Refining a nanobody against a bacterial plasmid stabilization protein

The target, a bacterial plasmid stabilization protein: MNYAVLVTDHVRRYAEGLPAEMKQLFVGAHTILSENPHKGHAMVGRLEGLRRFKAGPFRLVYEVDEKRRTLTTLMISWDS

The starting nanobody: QVQLVESGGGLVQPGGSLRLSCAASGIFSERLAMGWYRQAPGKQRELVARSLSDDFLIYADSVKGRFTISRDNDKSTVYLQMNSLKPEDTAVYYCNIIVLLRDGDSLERSWGQGTQVTVSS

Predicted structure:
Amino acid sequence: MNYAVLVTDHVRRYAEGLPAEMKQLFVGAHTILSENPHKGHAMVGRLEGLRRFKAGPFRLVYEVDEKRRTLTTLMISWDS
Amino acid sequence: QVQLVESGGGLVQPGGSLRLSCAASGIFSERLAMGWYRQAPGKQRELVARSLSDDFLIYADSVKGRFTISRDNDKSTVYLQMNSLKPEDTAVYYCNIIVLLRDGDSLERSWGQGTQVTVSS
């Protein structure tokens, strides 16, 4: 059963500004994560509880609420 | 570094109201997510309310219709209006904020020190 995908205002604005090809990558990444949010890697230290996932040129940072079965993408940036 | 200070807790009778405030200070580019959590003695910390955007608010089922999260976009303050308080709302309430740092590529998650809310029956 898939997780619901939520995004912050920051991520929504970022995605709206992407070229069509990059929007497809954004959507595809979230499809993958909605099926298995543990595909990303757990973060450590002060960011413990958050996860990161590489989607082509993007790095997604997100969190998972297992009780509500949601994932929330908090930030997206270029993978440099 | 972002630092959070909660205030507005206290002792109140069942059916009463309190308004919690969380003031954020420090250097950051943007607030990504803001929320209130609570922890009662012997229990795990639980989500009470979360704001992901002006239009996207999440509430625990136990507080829906009674609590309202809001924020002052001109000031770095997050609020929790708590109405129709019940003894089971007794807990330490913590503010949490996740910010984007000025490099545009890093996050910081910060917790406040907590403010006690006691609903006396």

The target site is a stretch of strands bearing Leu6, Val61, Glu63, Thr72, Leu74, Met75 and Ser77. It is flanked by a helix with Asp9, His10 and Arg13, and by a loop with Arg46, Leu47, Glu48 and Leu50. Residues are numbered sequentially along each chain, not by an antibody scheme.

Each round makes one or two swaps in the working design, the best nanobody so far. All structures and binding outcomes here are computer predictions, not measurements.

1. What does Arg109Lys do in the nanobody's CDR3 loop? Computed binding goes up, and the swap is kept. Lysine makes the same hydrogen bond to the backbone of the target's Glu48 as arginine did, so the local contacts do not explain the gain. Elsewhere, the nanobody's Leu47 comes to rest against the target's Arg68.

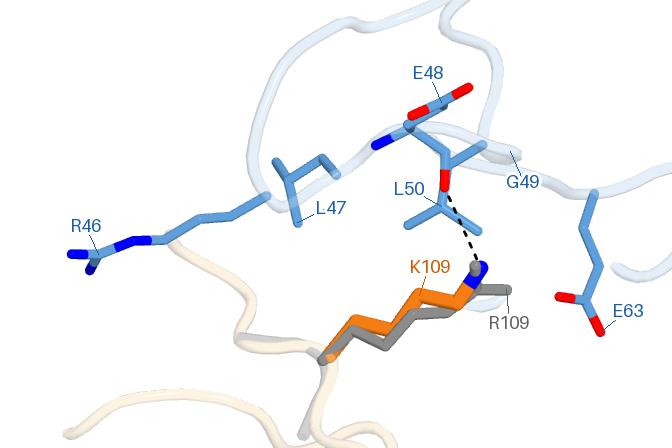
Arg109Lys beside the target's Arg46, Leu47 and Glu48, with the old side chain gray, the new one orange and target residues blue. Throughout, dashed lines are the polar contacts of just the one model drawn; only those that persist from model to model count as bonds in the text.

2. How does Asp105Asn, also in CDR3, fare? Predicted affinity is higher, and Asn105 joins the working design. The aspartate only grazed the target's Arg59, Met75 and Ser77, whereas asparagine settles against Ser77. A neutral amide may suit this uncharged spot better. The nanobody's Leu107 also reaches the target's Leu50, though the new contact with Arg68 lapses.

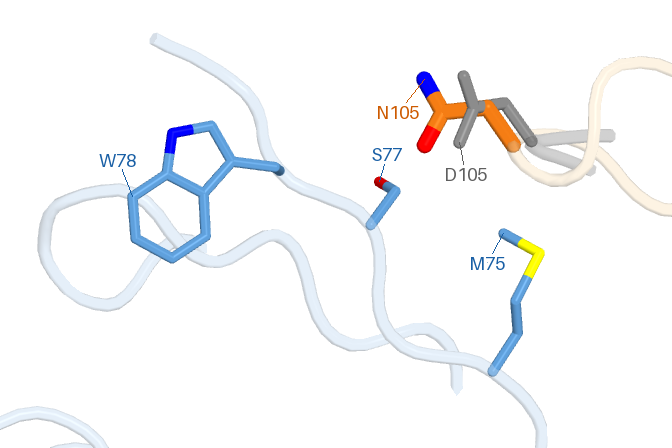
Asp105Asn with the target's Met75, Ser77 and Trp78.

3. Does side-chain shape matter in the CDR3 swap Leu100Ile? The variant underperforms in silico and is dropped. Isoleucine keeps leucine's contact with the target's Met75 and adds His10, but the nanobody's Asn105 and Leu107 lose their contacts with Ser77 and Leu50. Branching closer to the backbone may shift the rest of the loop.

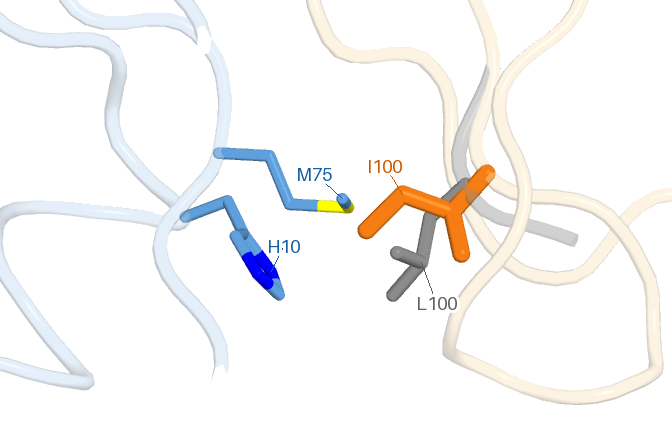
Leu100Ile with the target's His10 and Met75.

4. What follows from Glu30Val in CDR1? Computed binding goes down sharply, so Glu30 stays. Glutamate lay against the target's His10, hydrogen-bonded to it and formed a salt bridge with Arg13. Valine, short and nonpolar, merely brushes His10, and several CDR3 contacts fade too. This helix seems to call for a partner with reach and negative charge.

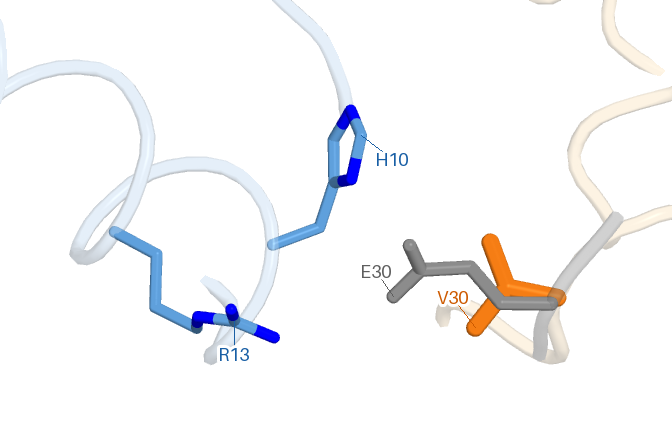
Glu30Val with the target's His10 and Arg13.

5. What happens with Leu52Asp in CDR2? Predicted affinity is essentially unchanged, and the working design keeps its leucine. Aspartate still meets the target's Thr72 but gives up the contact with Leu6 and a backbone hydrogen bond to Asp9. The nanobody's neighboring Ser53 now hydrogen-bonds to Asp9, which may offset the loss.

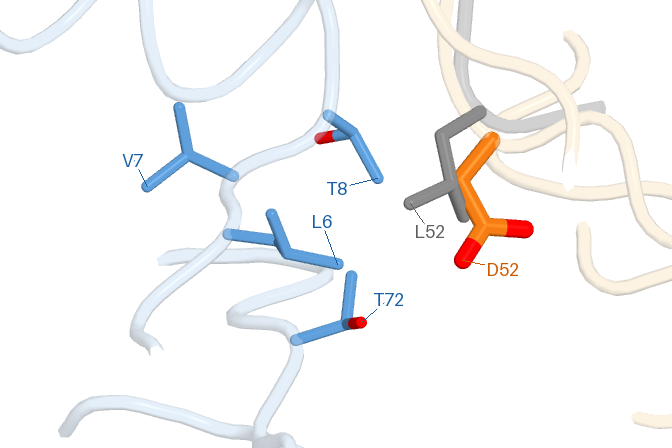
Leu52Asp with the target's Leu6, Thr8 and Thr72.

6. How do Leu52Trp in CDR2 and Ile98Thr in CDR3 work together? The pair is predicted to impair binding severely and is discarded. Tryptophan trades the target's Leu6 and Asp9 for Thr8 and Glu63, hydrogen-bonding to the latter, and retains Thr72. Threonine all but loses isoleucine's contact with the target's Leu74. Either the added bulk or the lost hydrophobic contact could be responsible.

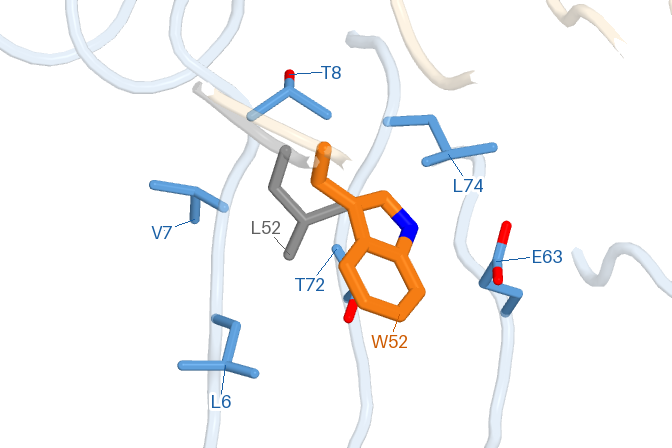
Leu52Trp with the target's Leu6, Thr8, Glu63 and Thr72.

7. What about Leu32Gln in CDR1 with Tyr59Phe in CDR2? This variant is expected to be a much weaker binder and is set aside. It cannot be placed reliably on the target, so its contacts are unknown. Leu32 had nestled against the target's His10 and Met75, while Tyr59 only skimmed Arg68. That makes the polar glutamine the likelier cause, though neither swap is tested alone.

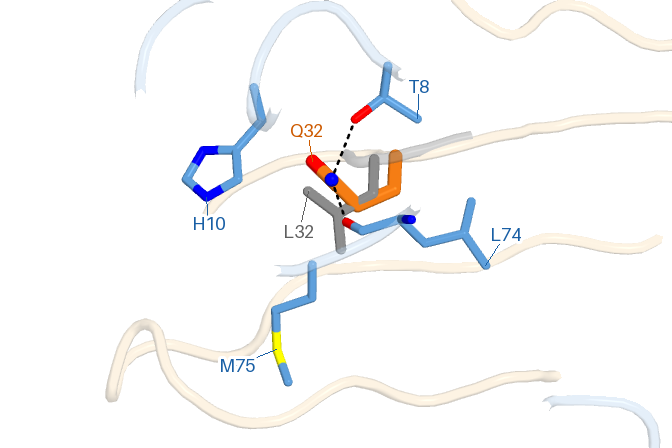
Leu32Gln with the target's His10 and Met75.

8. What comes of Ser106Ala in CDR3? Predicted affinity is far lower, so serine remains. Both residues make only glancing contact with the target's Met75, and the adjacent Leu107 slips off the target's Leu50. These changes hardly explain so large a fall; perhaps the serine hydroxyl helps shape the loop.

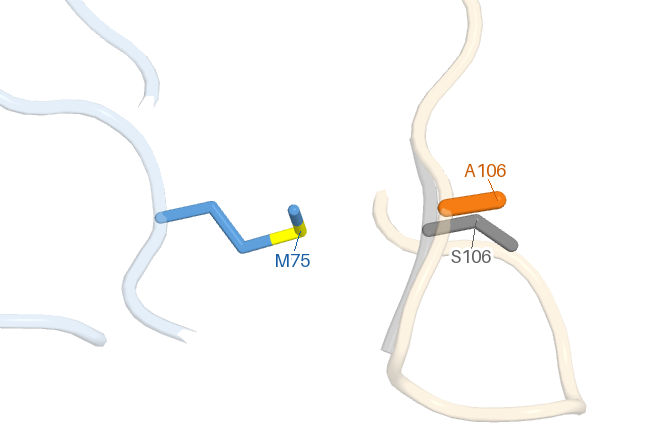
Ser106Ala with the target's Met75.

9. Where do Arg50Tyr in CDR2 and Ile98Val in CDR3 lead? The variant underperforms badly in silico and goes no further. No trustworthy bound arrangement emerges. Tyrosine lacks the charge for arginine's salt bridge with the target's Glu63, and valine offers less surface than the isoleucine that sat against Leu74. This round cannot separate the two effects.

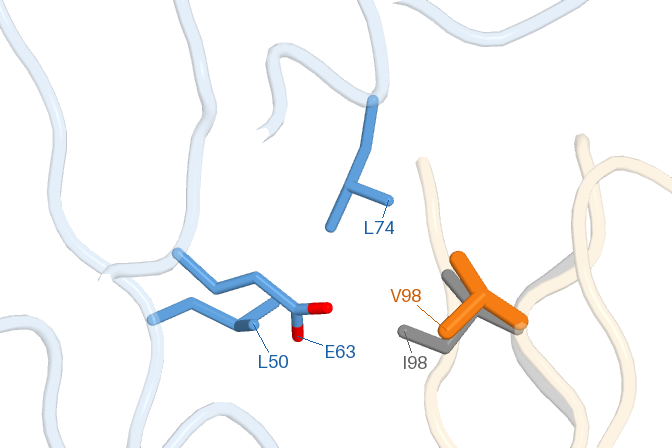
Ile98Val, laid onto the earlier design's pose, with the target's Leu50, Glu63 and Leu74.

10. How does the interface respond to Ser53Glu in CDR2? Computed binding goes down, and Ser53 is retained. Both side chains lie against the target's Asp9, but glutamate brings a negative charge to a residue that already has one. Repulsion is a plausible explanation.

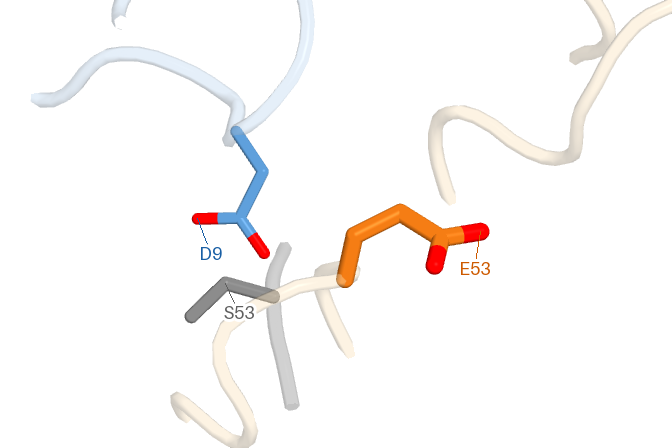
Ser53Glu with the target's Asp9.

11. Back at CDR2 position 52, what does Leu52Ile do? It is predicted to improve binding and is carried forward. Isoleucine keeps the target's Thr72 and picks up Thr8, while losing Leu6 and the backbone bond to Asp9. Far away, the nanobody's Gln1 gains a hydrogen bond to the target's Arg46. The gain may reflect a better local fit or a small shift of the whole nanobody.

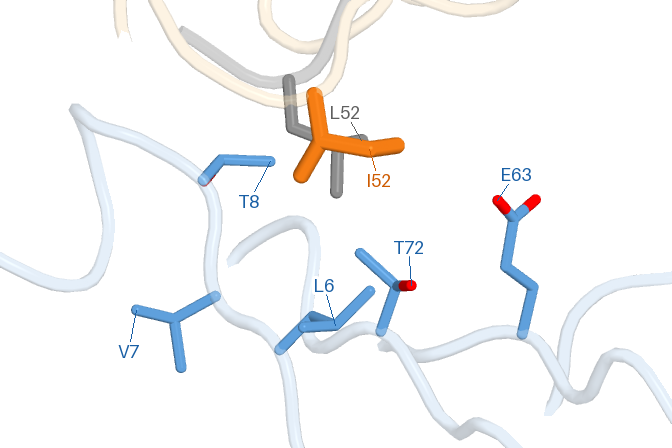
Leu52Ile with the target's Leu6, Thr8 and Thr72.

12. What is the effect of Ser53Arg in CDR2? Computed binding holds about level, so serine stays. Where serine met only the target's Asp9, arginine stretches along Val7, Thr8 and Asp9 and hydrogen-bonds to the Val7 backbone. It also approaches the target's Arg12, and that like charge may cancel the benefit.

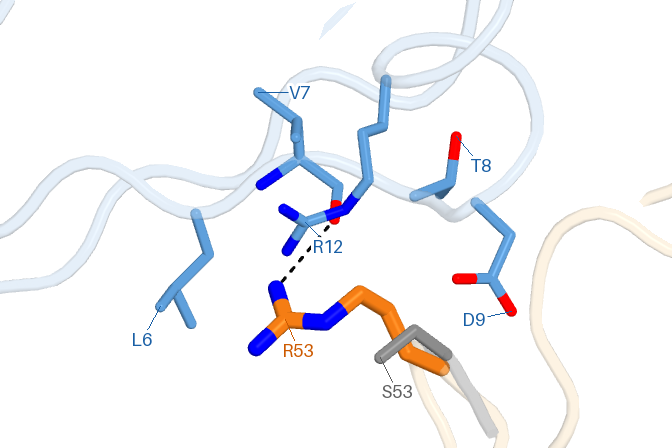
Ser53Arg with the target's Val7, Thr8, Asp9 and Arg12.

13. Does the extra hydroxyl of Phe56Tyr, in CDR2, make a difference? Predicted affinity hardly moves, and the swap is not adopted. Either ring rests on the target's Leu6, and the hydroxyl finds no partner on the target. The distant hydrogen bond from the nanobody's Gln1 to Arg46 disappears with little apparent cost.

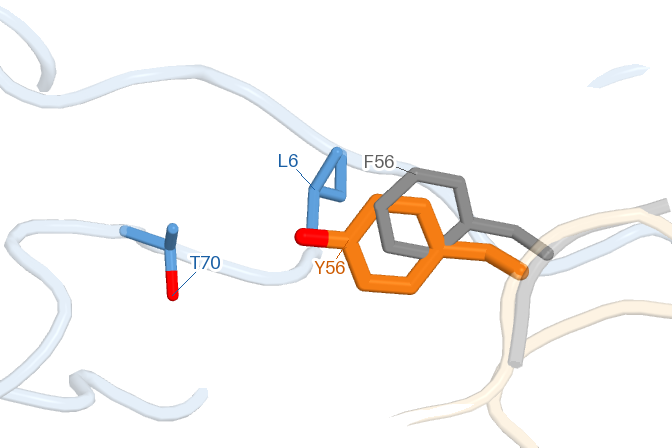
Phe56Tyr with the target's Leu6 and Thr70.

14. What do Glu108Asp and Lys109Gln do together in CDR3? The pair outperforms the working design in silico, and both are kept. Glu108 scarcely reached the target's Arg46, whereas Asp108 forms a salt bridge with it. Gln109 preserves the hydrogen bond to the target's Glu48 backbone and adds bonding to Arg46, including its backbone. Contacts shift elsewhere too: the nanobody's Ile52 regains Leu6, Ile98 reaches Leu50 and Glu30 loses its hydrogen bond to His10. A closer polar fit to the Arg46 loop probably helps, but neither swap can be credited alone.

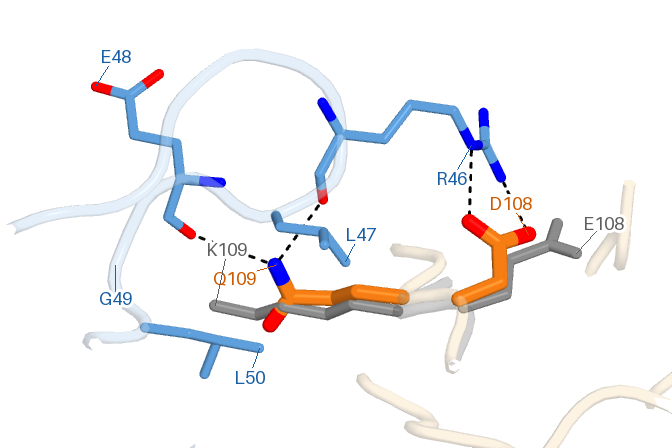
Glu108Asp and Lys109Gln with the target's Arg46, Leu47 and Glu48.

15. How does Ser110Asp, the next position in CDR3, compare? It is expected to bind about as well, and Ser110 remains. Aspartate turns a faint contact with the target's Arg46 into a salt bridge, but the nanobody's Gln1 loses its hydrogen bond to that arginine. With Asp108 already paired there, another acid may have little to add.

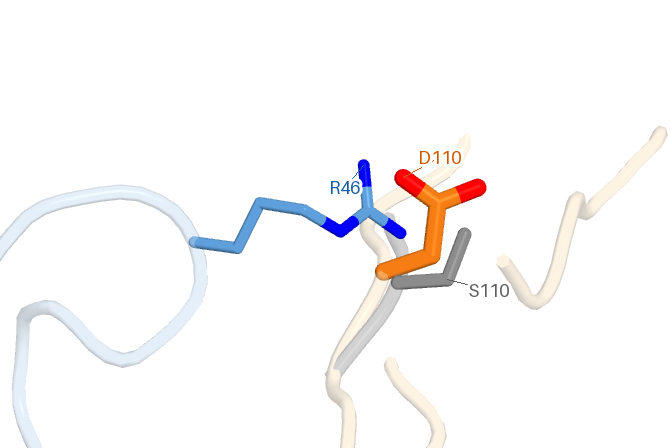
Ser110Asp with the target's Arg46.

16. What does Gln109Leu bring to CDR3? The variant is expected to be a weaker binder, so glutamine stays. Leucine keeps the main-chain bond to the target's Arg46 and touches Leu50, but its side chain cannot hydrogen-bond to the Arg46 and Glu48 backbone. The nanobody's Ile98 also loses Leu50, and Leu100 loses His10. Arginine, lysine and glutamine all bonded to Glu48, which suggests that this position needs a hydrogen-bond donor.

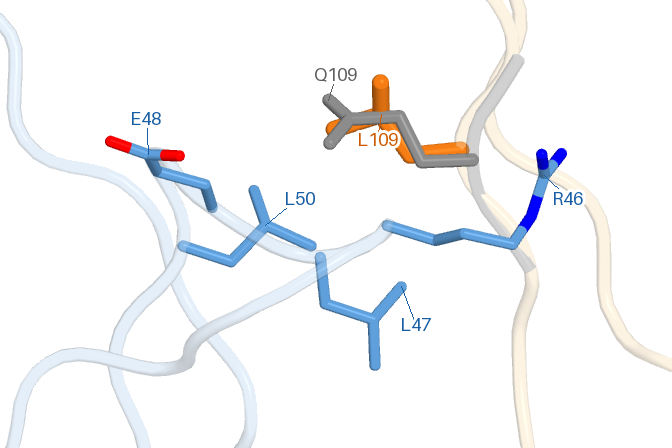
Gln109Leu with the target's Arg46, Glu48 and Leu50.

17. What happens with Arg50Ser in CDR2? Computed binding drops steeply, and arginine is retained. The variant has no dependable placement on the target. Serine is too short and lacks the charge to replace the salt bridge with the target's Glu63. Since this swap stands alone, it points to Arg50 as an anchor, and losing that anchor could also account for round 9.

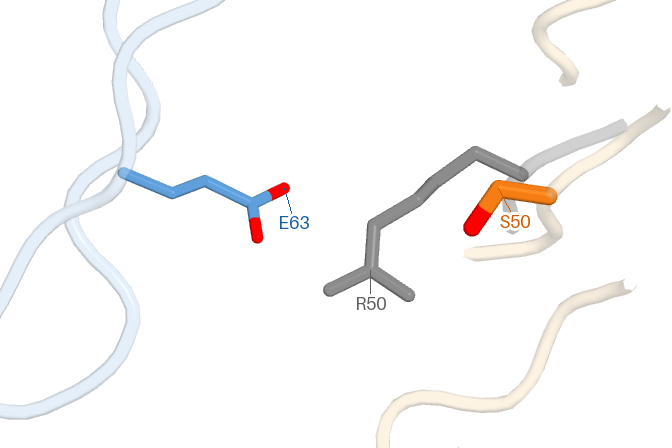
Arg50Ser, laid onto the earlier design's pose, with the target's Glu63.

The best design overall comes from round 14 and differs from the start by Leu52Ile, Asp105Asn, Glu108Asp and Arg109Gln. Its interface is modelled with confidence, and its predicted affinity is far higher than that of the starting nanobody.

The final sequence: QVQLVESGGGLVQPGGSLRLSCAASGIFSERLAMGWYRQAPGKQRELVARSISDDFLIYADSVKGRFTISRDNDKSTVYLQMNSLKPEDTAVYYCNIIVLLRDGNSLDQSWGQGTQVTVSS

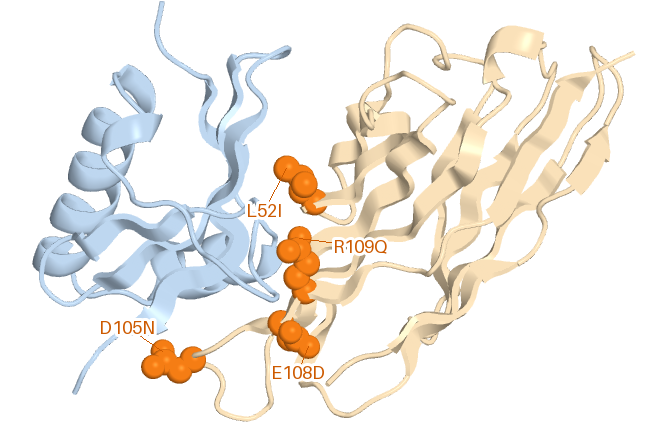
The whole final complex, with the target pale blue, the nanobody pale orange and the side chains that differ from the start as orange spheres.

What does this target want from a binder? The predictions favor a hydrophobic center ringed by matched charges. In the center, the nanobody's Ile52 and Phe56 cover the target's Leu6, Ile98 covers Leu50 and Leu74, Leu100 meets His10 and Met75, and Leu107 spans Leu47, Val61 and Met75. Leu32 adds a contact with His10.

Around that center, the predictions favor a long positive side chain at nanobody position 50 for the target's Glu63, and an acid at 30 for His10 and Arg13. They also favor a neutral amide at 105 beside Ser77. For the Arg46 loop, the preferred combination is aspartate at 108 with a hydrogen-bond donor, glutamine, at 109.

The same predictions argue against removing the charges at 30 and 50, placing glutamate at 53 next to the target's Asp9, or using isoleucine at 100, alanine at 106 or leucine at 109. Changes to Leu32 and Ile98 deserve caution, although they are tested only in pairs. Extra contacts alone are no guarantee: those made by Arg53 and Asp110 leave computed binding about where it was.